Client: The target is the RNA-binding PUA-like domain-containing protein annotated as rRNA small subunit methyltransferase F, from bacteria.
Target sequence: MLVSVSLPEQQAVLEYWSTRFGVPSTALAGLRFLVRGKNFWAITELTGLEEPLAVLKVEAAGLPFLRKRRGVWKPTTAALLLLGDTVTKNVIDLSEETVDPFLRGKTLPGPFPVEGGYVAVRYEEKMLGCALLGKAGLKSQLPRAWVETLLSGRPGMDEDV
Starting binder, a 63-residue minibinder: MLVIIRVFAEDGRGVLRVDEEGPPLSPRKERVLRRLIAPMRRVADRMPPDALIENIIIRDDDR

Predicted structure:
Amino acid sequence: MLVSVSLPEQQAVLEYWSTRFGVPSTALAGLRFLVRGKNFWAITELTGLEEPLAVLKVEAAGLPFLRKRRGVWKPTTAALLLLGDTVTKNVIDLSEETVDPFLRGKTLPGPFPVEGGYVAVRYEEKMLGCALLGKAGLKSQLPRAWVETLLSGRPGMDEDV
Amino acid sequence: MLVIIRVFAEDGRGVLRVDEEGPPLSPRKERVLRRLIAPMRRVADRMPPDALIENIIIRDDDR
Repeated sequence: MLVSVSLPEQQAVLEYWSTRFGVPSTALAGLRFLVRGKNFWAITELTGLEEPLAVLKVEAAGLPFLRKRRGVWKPTTAALLLLGDTVTKNVIDLSEETVDPFLRGKTLPGPFPVEGGYVAVRYEEKMLGCALLGKAGLKSQLPRAWVETLLSGRPGMDEDV
Repeated sequence: MLVIIRVFAEDGRGVLRVDEEGPPLSPRKERVLRRLIAPMRRVADRMPPDALIENIIIRDDDR
């Protein structure tokens, strides 16, 4: 059942974004969270949603925002895109040479000057989304549909194939 | 009833689409569904114009 987060969960979500990604609480202002199991979604308002959530069997509503995992939380690409320039920590800037291999799912070797685990990636000052930095290097966690959009907007990328 | 609400990027703008499978929702359920759409649209409006947003999935169990 999809429900509003508790006050402790709300505070934990805000602390996660601040601690992991440097996102100030003002960047999350006006957002409220819904939770089902380990998954969190963002909307702009919770007032008056009790009846819709009770009458309809809602499994997901709003912008996917983060996922709780054993020992570590994972940000969604959608959340990172929404938060954009407010993400100031654990951000990797891709180069012209690395962005295409990254989008195509290749693991980029390190080192990278960030903490390991789920991180944010940018290219040309544009937030791209979530990646995983492990022992083997950096690997995309971008949704396939988003990758297709990004590739179609890059003239010349398909010309090198 | 399965109601799928998708937000797509079209011409650099987010577009909200509602897909339904099965019989129509009752008037009450349609009214309460519309109350969910506005907060979701407001979050979608904050996204970059070419971003893809995941769907609402609503399952109706014969009520």
Every structure and every verdict on binding here is computed; none of it is measured in a laboratory.

Client: Begin with a double mutant of the starting binder: E54R and D61E, both in loops near the binder's C-terminal end. Is the pair something I'd regret ordering, binding-wise?

Consultant: Not really; predicted binding is about unchanged, so the starting binder stays the current lead. The lead has no pose reliable enough to read contacts from. In the mutant, the binder's R54 rests against target P64, while E61 forms a salt bridge with target K57 but lies near target E59, which is also negative. Attraction to one neighbour and repulsion from the other may partly cancel.

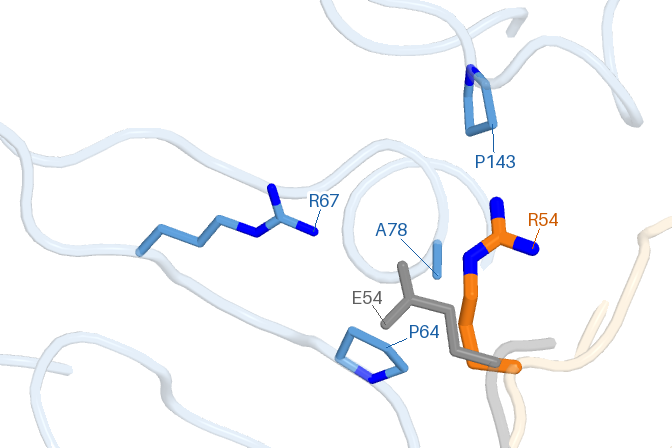
Close-up of E54R, with the old side chain in gray, the new one in orange and target residues P64, R67, A78 and P143 in blue. Each close-up shows one of several predicted models, with close polar atoms joined by dashes; the description keeps to bonds found in a majority of the models.

Client: What does I53M, in the loop just before the binder's third strand, do to binding?

Consultant: Nothing notable; binding is predicted to hold steady, and I53 stays. Neither version gives a pose that can be trusted, so there are no contacts to compare. Both side chains are greasy and similar in size, which may be why the swap matters so little.

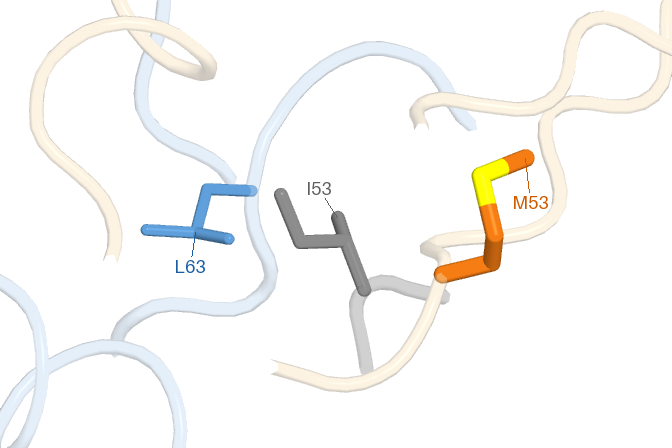
Close-up of I53M, with target residue L63 drawn.

Client: How would I56M, within that third strand, change the interaction with the target?

Consultant: It likely wouldn't change it, according to the model, and I56 is kept. The edit again trades one greasy side chain for another, this time a more flexible one. With no dependable pose before or after, the contacts can't explain the result.

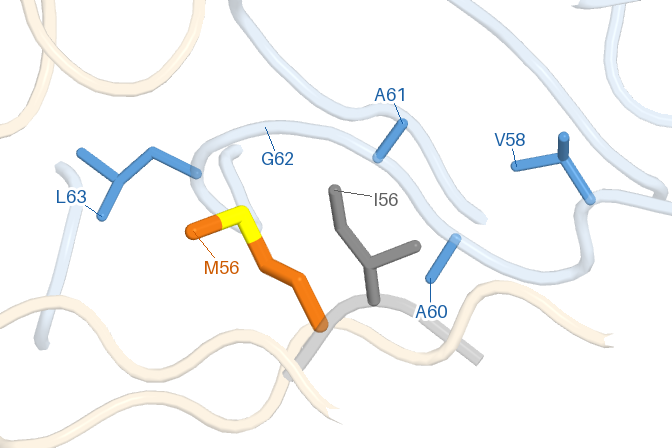
Close-up of I56M, with target residues V58, A60, A61, G62 and L63 drawn.

Client: Could you give me your verdict on V32K, in the binder's first helix: a help, a hindrance, or neither for binding the target?

Consultant: A hindrance, by prediction, so the current lead keeps V32. The edit replaces a compact, greasy side chain with a long, positively charged one. The charge may be unwelcome at this spot, but neither version has a reliable pose, so no contact confirms that.

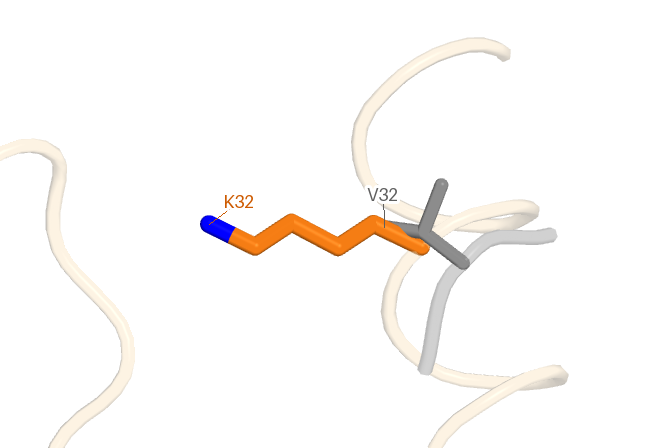
Close-up of V32K, with the old binder laid onto the new pose and no target residue close enough to be drawn.

Client: Take three edits together: R28M in the first helix, with I58V and R59E in the third strand. Does the set strengthen or weaken the complex with the target?

Consultant: It does neither, as modelled, and all three original residues stay. R28M removes a positive charge, R59E reverses one, and I58V only trims a greasy side chain. Those are sizeable changes in charge, yet no trustworthy pose shows what any of these residues meets on the target. The flat result can't be divided among them.

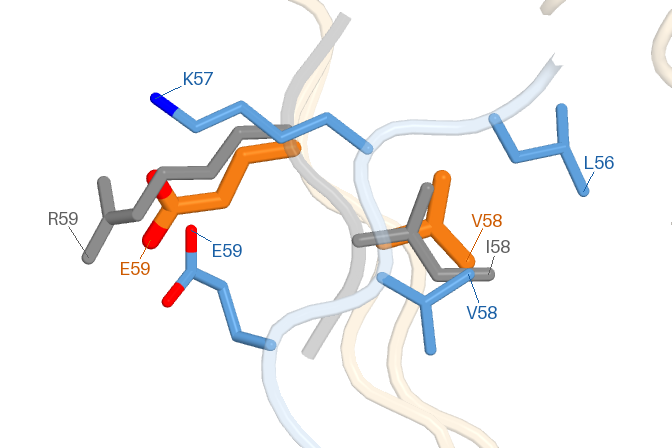
Close-up of R59E and I58V, with target residues L56, K57, V58 and E59 drawn.

Client: Is I57W, also in the third strand, something I'd regret ordering, binding-wise?

Consultant: Not really; computed binding is about the same, and I57 remains in the lead. Tryptophan is much larger than isoleucine and aromatic, so it could in principle cover more of the target's surface. The model still finds no settled pose, so nothing shows that extra surface being used.

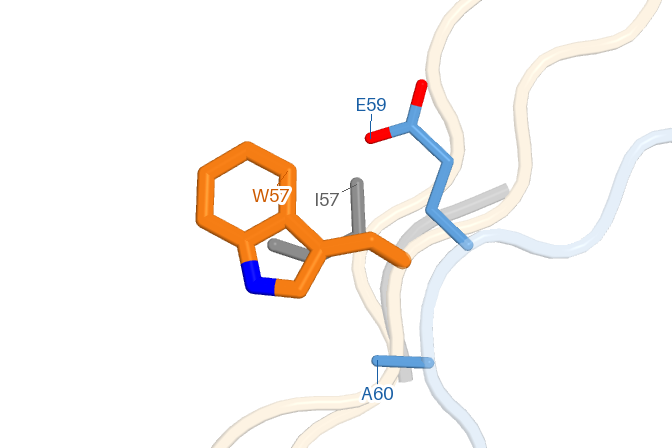
Close-up of I57W, with target residues E59 and A60 drawn.

Client: What does A51G, in the loop ahead of the third strand, do to binding?

Consultant: Nothing notable; the prediction holds steady, and A51 stays. The lead offers no contact at this position that can be relied on, and the mutant's G51 only grazes target W146. Glycine has no side chain to build on that touch, which may be why nothing is gained.

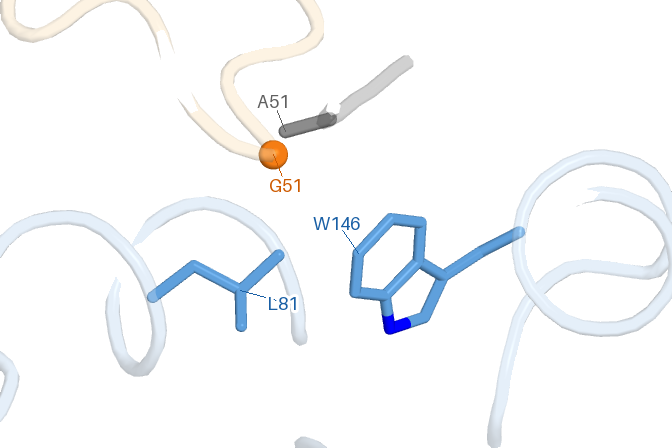
Close-up of A51G, with target residues L81 and W146 drawn.

Client: How would L33I in the first helix, N55Y in the third strand and R63Q at the C-terminal end, made together, change the interaction with the target?

Consultant: They likely wouldn't change it, says the model, so the lead carries on without them. L33I is a near-match in size and greasiness, N55Y brings in a large aromatic ring, and R63Q gives up a positive charge. No dependable pose appears on either side of the comparison, so the contacts leave the result unexplained.

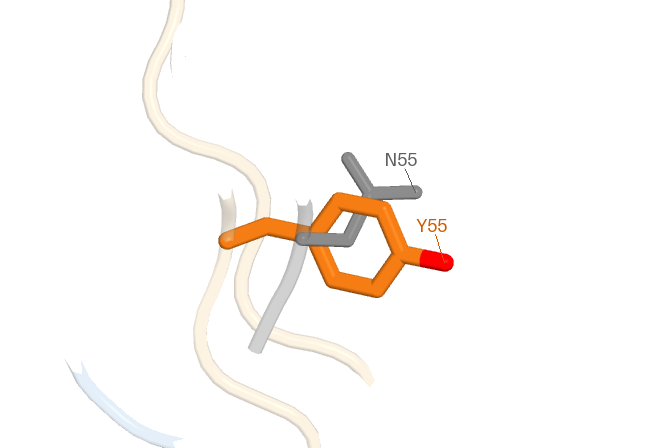
Close-up of N55Y, with no target residue close enough to be drawn.

Client: Your verdict on K29D, near the start of the first helix: a help, a hindrance, or neither for binding the target?

Consultant: A help, and a large one by prediction. D29 becomes part of the current lead. K29 had no readable contact, whereas D29 sits against target L56 in a pose that can now be examined. As the only edit, it owns the gain, though one acid beside a greasy leucine hardly accounts for its size. Lysine's positive charge may have been the problem, but the contacts don't show how.

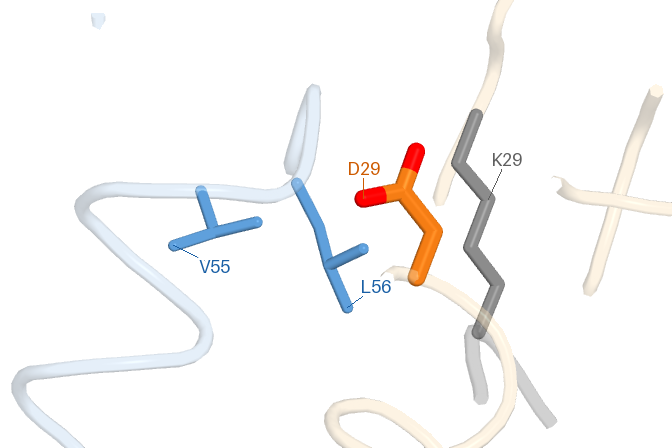
Close-up of K29D, with target residues V55 and L56 drawn.

Client: Now P39R and V43L, both further along the first helix. Do they strengthen or weaken the complex with the target?

Consultant: They strengthen it, the model predicts, and both edits join the current lead. P39 only brushed target L46 and T47, while the longer R39 lies against target G48. At 43, valine packed against target T44 and L46, but leucine makes just a light touch on T44. Nearby, the binder's M40 loses its contact with L46, and R42 its hydrogen bond to T47. On balance the contacts don't explain the gain, and the pair can't be separated.

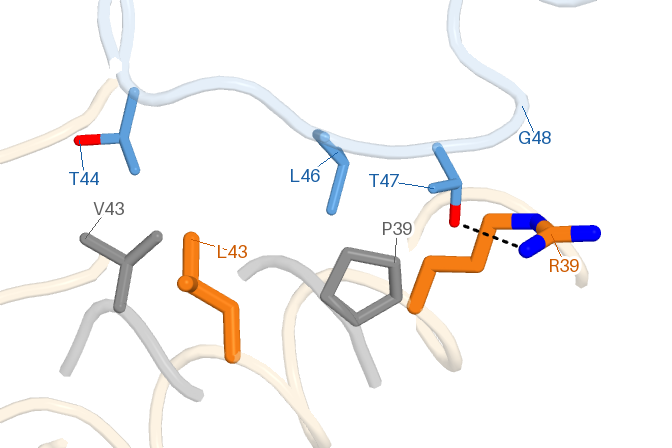
Close-up of P39R and V43L, with target residues T44, L46, T47 and G48 drawn.

Client: Another triple: V32F and R39N in the first helix, and I58Y in the third strand. Is it something I'd regret ordering, binding-wise?

Consultant: Probably; predicted binding gets far worse, so V32, R39 and I58 stay. V32 nestles among target E51, P52, V55 and L56, while F32 spreads over L49, P52, L53, L56 and V58. N39 trades R39's contact with G48 for I43 and hydrogen bonds to T44 and the backbone of T44 and E45. Y58 leaves L56 and V58 for E59. The whole pose shifts, and the binder's R35 loses its salt bridge with target E51. The bulkier rings may force that shift, though no single edit can be blamed.

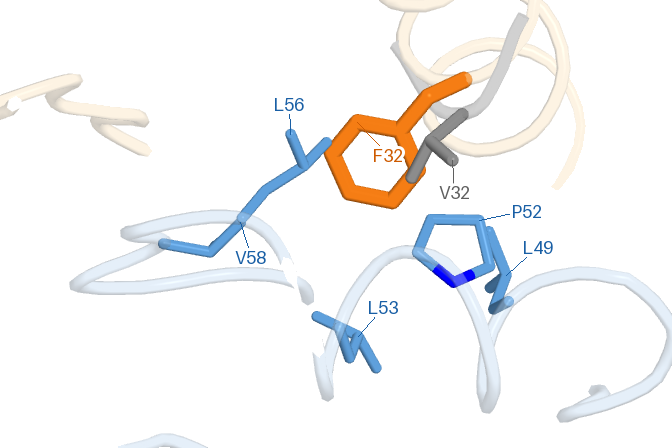
Close-up of V32F, with the old binder laid onto the new pose and target residues L49, P52, L53, L56 and V58 drawn.

Client: What do R35H and R39T in the first helix, plus D62Y in the C-terminal loop, do to binding?

Consultant: Together they weaken it badly, by prediction, and the lead keeps all three original residues. In the lead, R35 forms a salt bridge with target E51 and R39 lies against G48, while D62 has no lasting contact. The mutant has no pose firm enough to show replacements. Losing the strong positive charge opposite E51 is a likely contributor, but the edits came as a set.

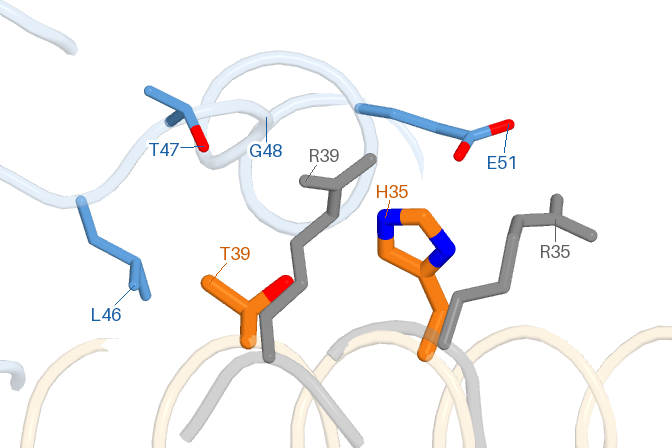
Close-up of R39T and R35H, with the mutant laid onto the earlier design's pose and target residues L46, T47, G48 and E51 drawn.

Client: How would M1R and V7I in the first strand, with E54L in the loop before the third strand, change the interaction with the target?

Consultant: They would strengthen it, as modelled, and all three enter the current lead. Residues 1 and 7 have no lasting target contact before or after. E54 packed against target I43 and T44 and hydrogen-bonded to T44's side chain and backbone; L54 keeps only the packing on T44. Meanwhile the binder's I53 gains packing on I43 and a backbone-to-backbone hydrogen bond with T44, and L43 now packs on L46. A greasy residue at 54 may suit this patch better than a charged one, but the trio isn't separated.

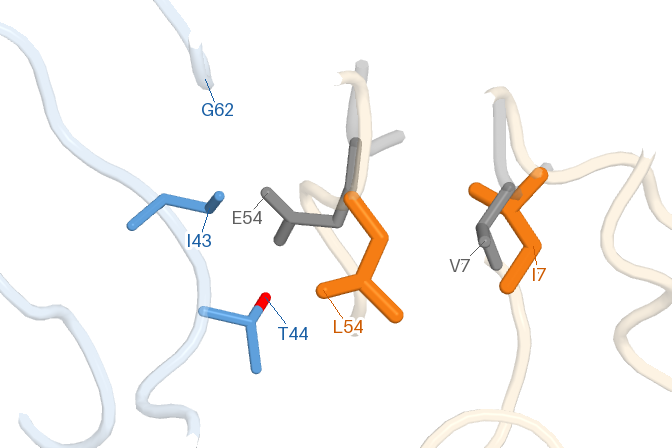
Close-up of E54L and V7I, with target residues I43, T44 and G62 drawn.

Client: Your verdict on I58P in the third strand with D62S in the C-terminal loop: a help, a hindrance, or neither for binding the target?

Consultant: A hindrance, and a severe one in the prediction; I58 and D62 stay. I58 packs against target L56 and V58, but P58 merely skims E59. D62 now forms a salt bridge with target K57, which S62 lacks. The binder's I53 also loses its packing on I43 and its backbone hydrogen bonds to T44. A smaller side chain at 58 and a missing charge at 62 could both contribute.

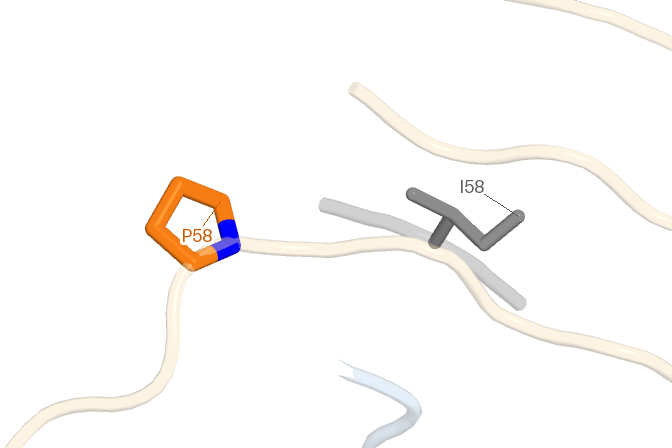
Close-up of I58P, with the old binder laid onto the new pose and no target residue close enough to be drawn.

Client: Does L33R in the first helix, paired with L54Y in the loop, strengthen or weaken the complex with the target?

Consultant: It weakens it greatly, by prediction, so both leucines stay. L33 packs on target L56, and R33 hardly reaches it. Y54 touches I43 as well as T44, and the binder's R39 and L52 pick up contacts with L46, I43 and L82. Against that, I53 loses its backbone hydrogen bonds to T44 and its packing on G62. A charged side chain is a poor partner for greasy L56, which may be part of the trouble.

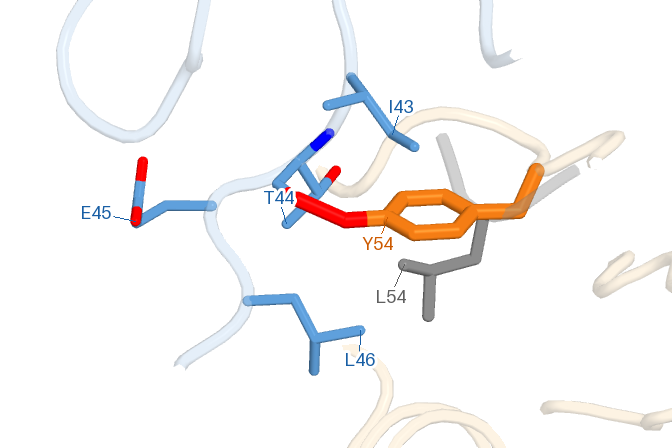
Close-up of L54Y, with target residues I43, T44, E45 and L46 drawn.

Client: Is D29M, back near the start of the first helix, something I'd regret ordering, binding-wise?

Consultant: Not really; computed binding is about unchanged, and D29 stays. Both D29 and M29 sit against target L56, so the contact survives the change. A negative charge doesn't seem essential here, and a greasy side chain appears to serve equally well.

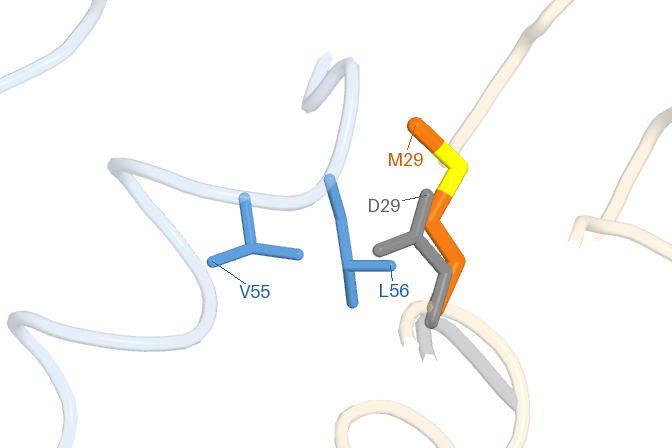
Close-up of D29M, with target residues V55 and L56 drawn.

Client: What do I53P in the loop, with N55A and I57T in the third strand, do to binding?

Consultant: They weaken it, by prediction, and the lead keeps I53, N55 and I57. I53 packs against target I43, G62, L63 and L82 and hydrogen-bonds to T44 through its backbone; P53 holds none of that. A55 keeps the backbone pairing with G62 but loses N55's side-chain hydrogen bond and packing there. T57 keeps its backbone bonds with E59 and A60, but packs only on E59. Smaller side chains probably give up useful contact, though the shares can't be told apart.

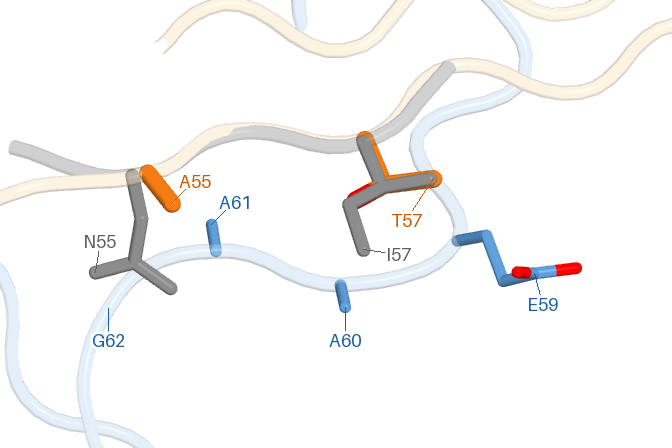
Close-up of I57T and N55A, with target residues E59, A60, A61 and G62 drawn.

Client: Which design comes out best?

Consultant: The lead carrying K29D, P39R, V43L, M1R, V7I and E54L. It is predicted to bind far better than the starting binder, with a pose the model is confident in.
Best design: RLVIIRIFAEDGRGVLRVDEEGPPLSPRDERVLRRLIARMRRLADRMPPDALILNIIIRDDDR

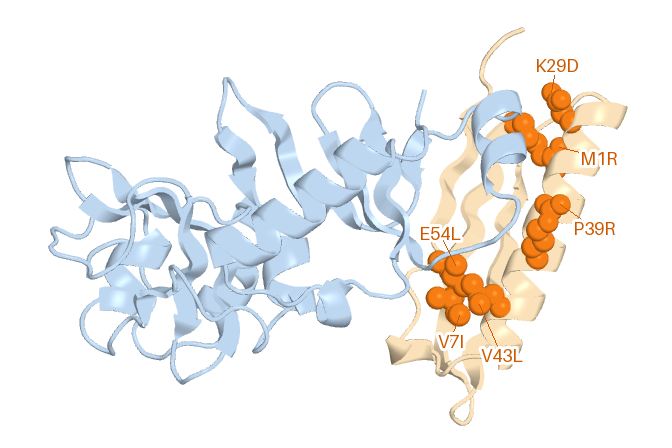
The whole final complex, with the target in pale blue, the binder in pale orange and the side chains that differ from the start as orange spheres.

Client: So what does this target want from a binder?

Consultant: The predictions favor two surfaces working together: the first helix and the third strand with the loop before it.

On the helix, keep 32 compact and greasy, to fit among target E51, P52, V55 and L56. Lysine alone does worse there, and phenylalanine appears in a much worse set. Leucine at 33 suits L56; arginine there belongs to a failing pair. Arginine at 35 can pair with E51, and arginine at 39 is favored over the asparagine and threonine tried in groups. At 29, aspartate and methionine look equivalent, and both look better than lysine.

On the loop and strand, isoleucine at 53 reaches I43, G62, L63 and L82 while its backbone bonds to T44, so avoid proline. Leucine at 54 is favored, though only from mixed sets. Asparagine at 55 suits G62, and isoleucine at 57 packs on E59 and A60. At 58, a greasy side chain fits L56 and V58; tyrosine and proline both sit in much weaker sets. Near the end, acids at 60 and 62 pair with K57, and arginine at 59 pairs with E59.

Treat the early neutral results, such as I53M and I57W, with caution: they were judged before there was a reliable pose, so they say little about how those side chains would fare in the final one.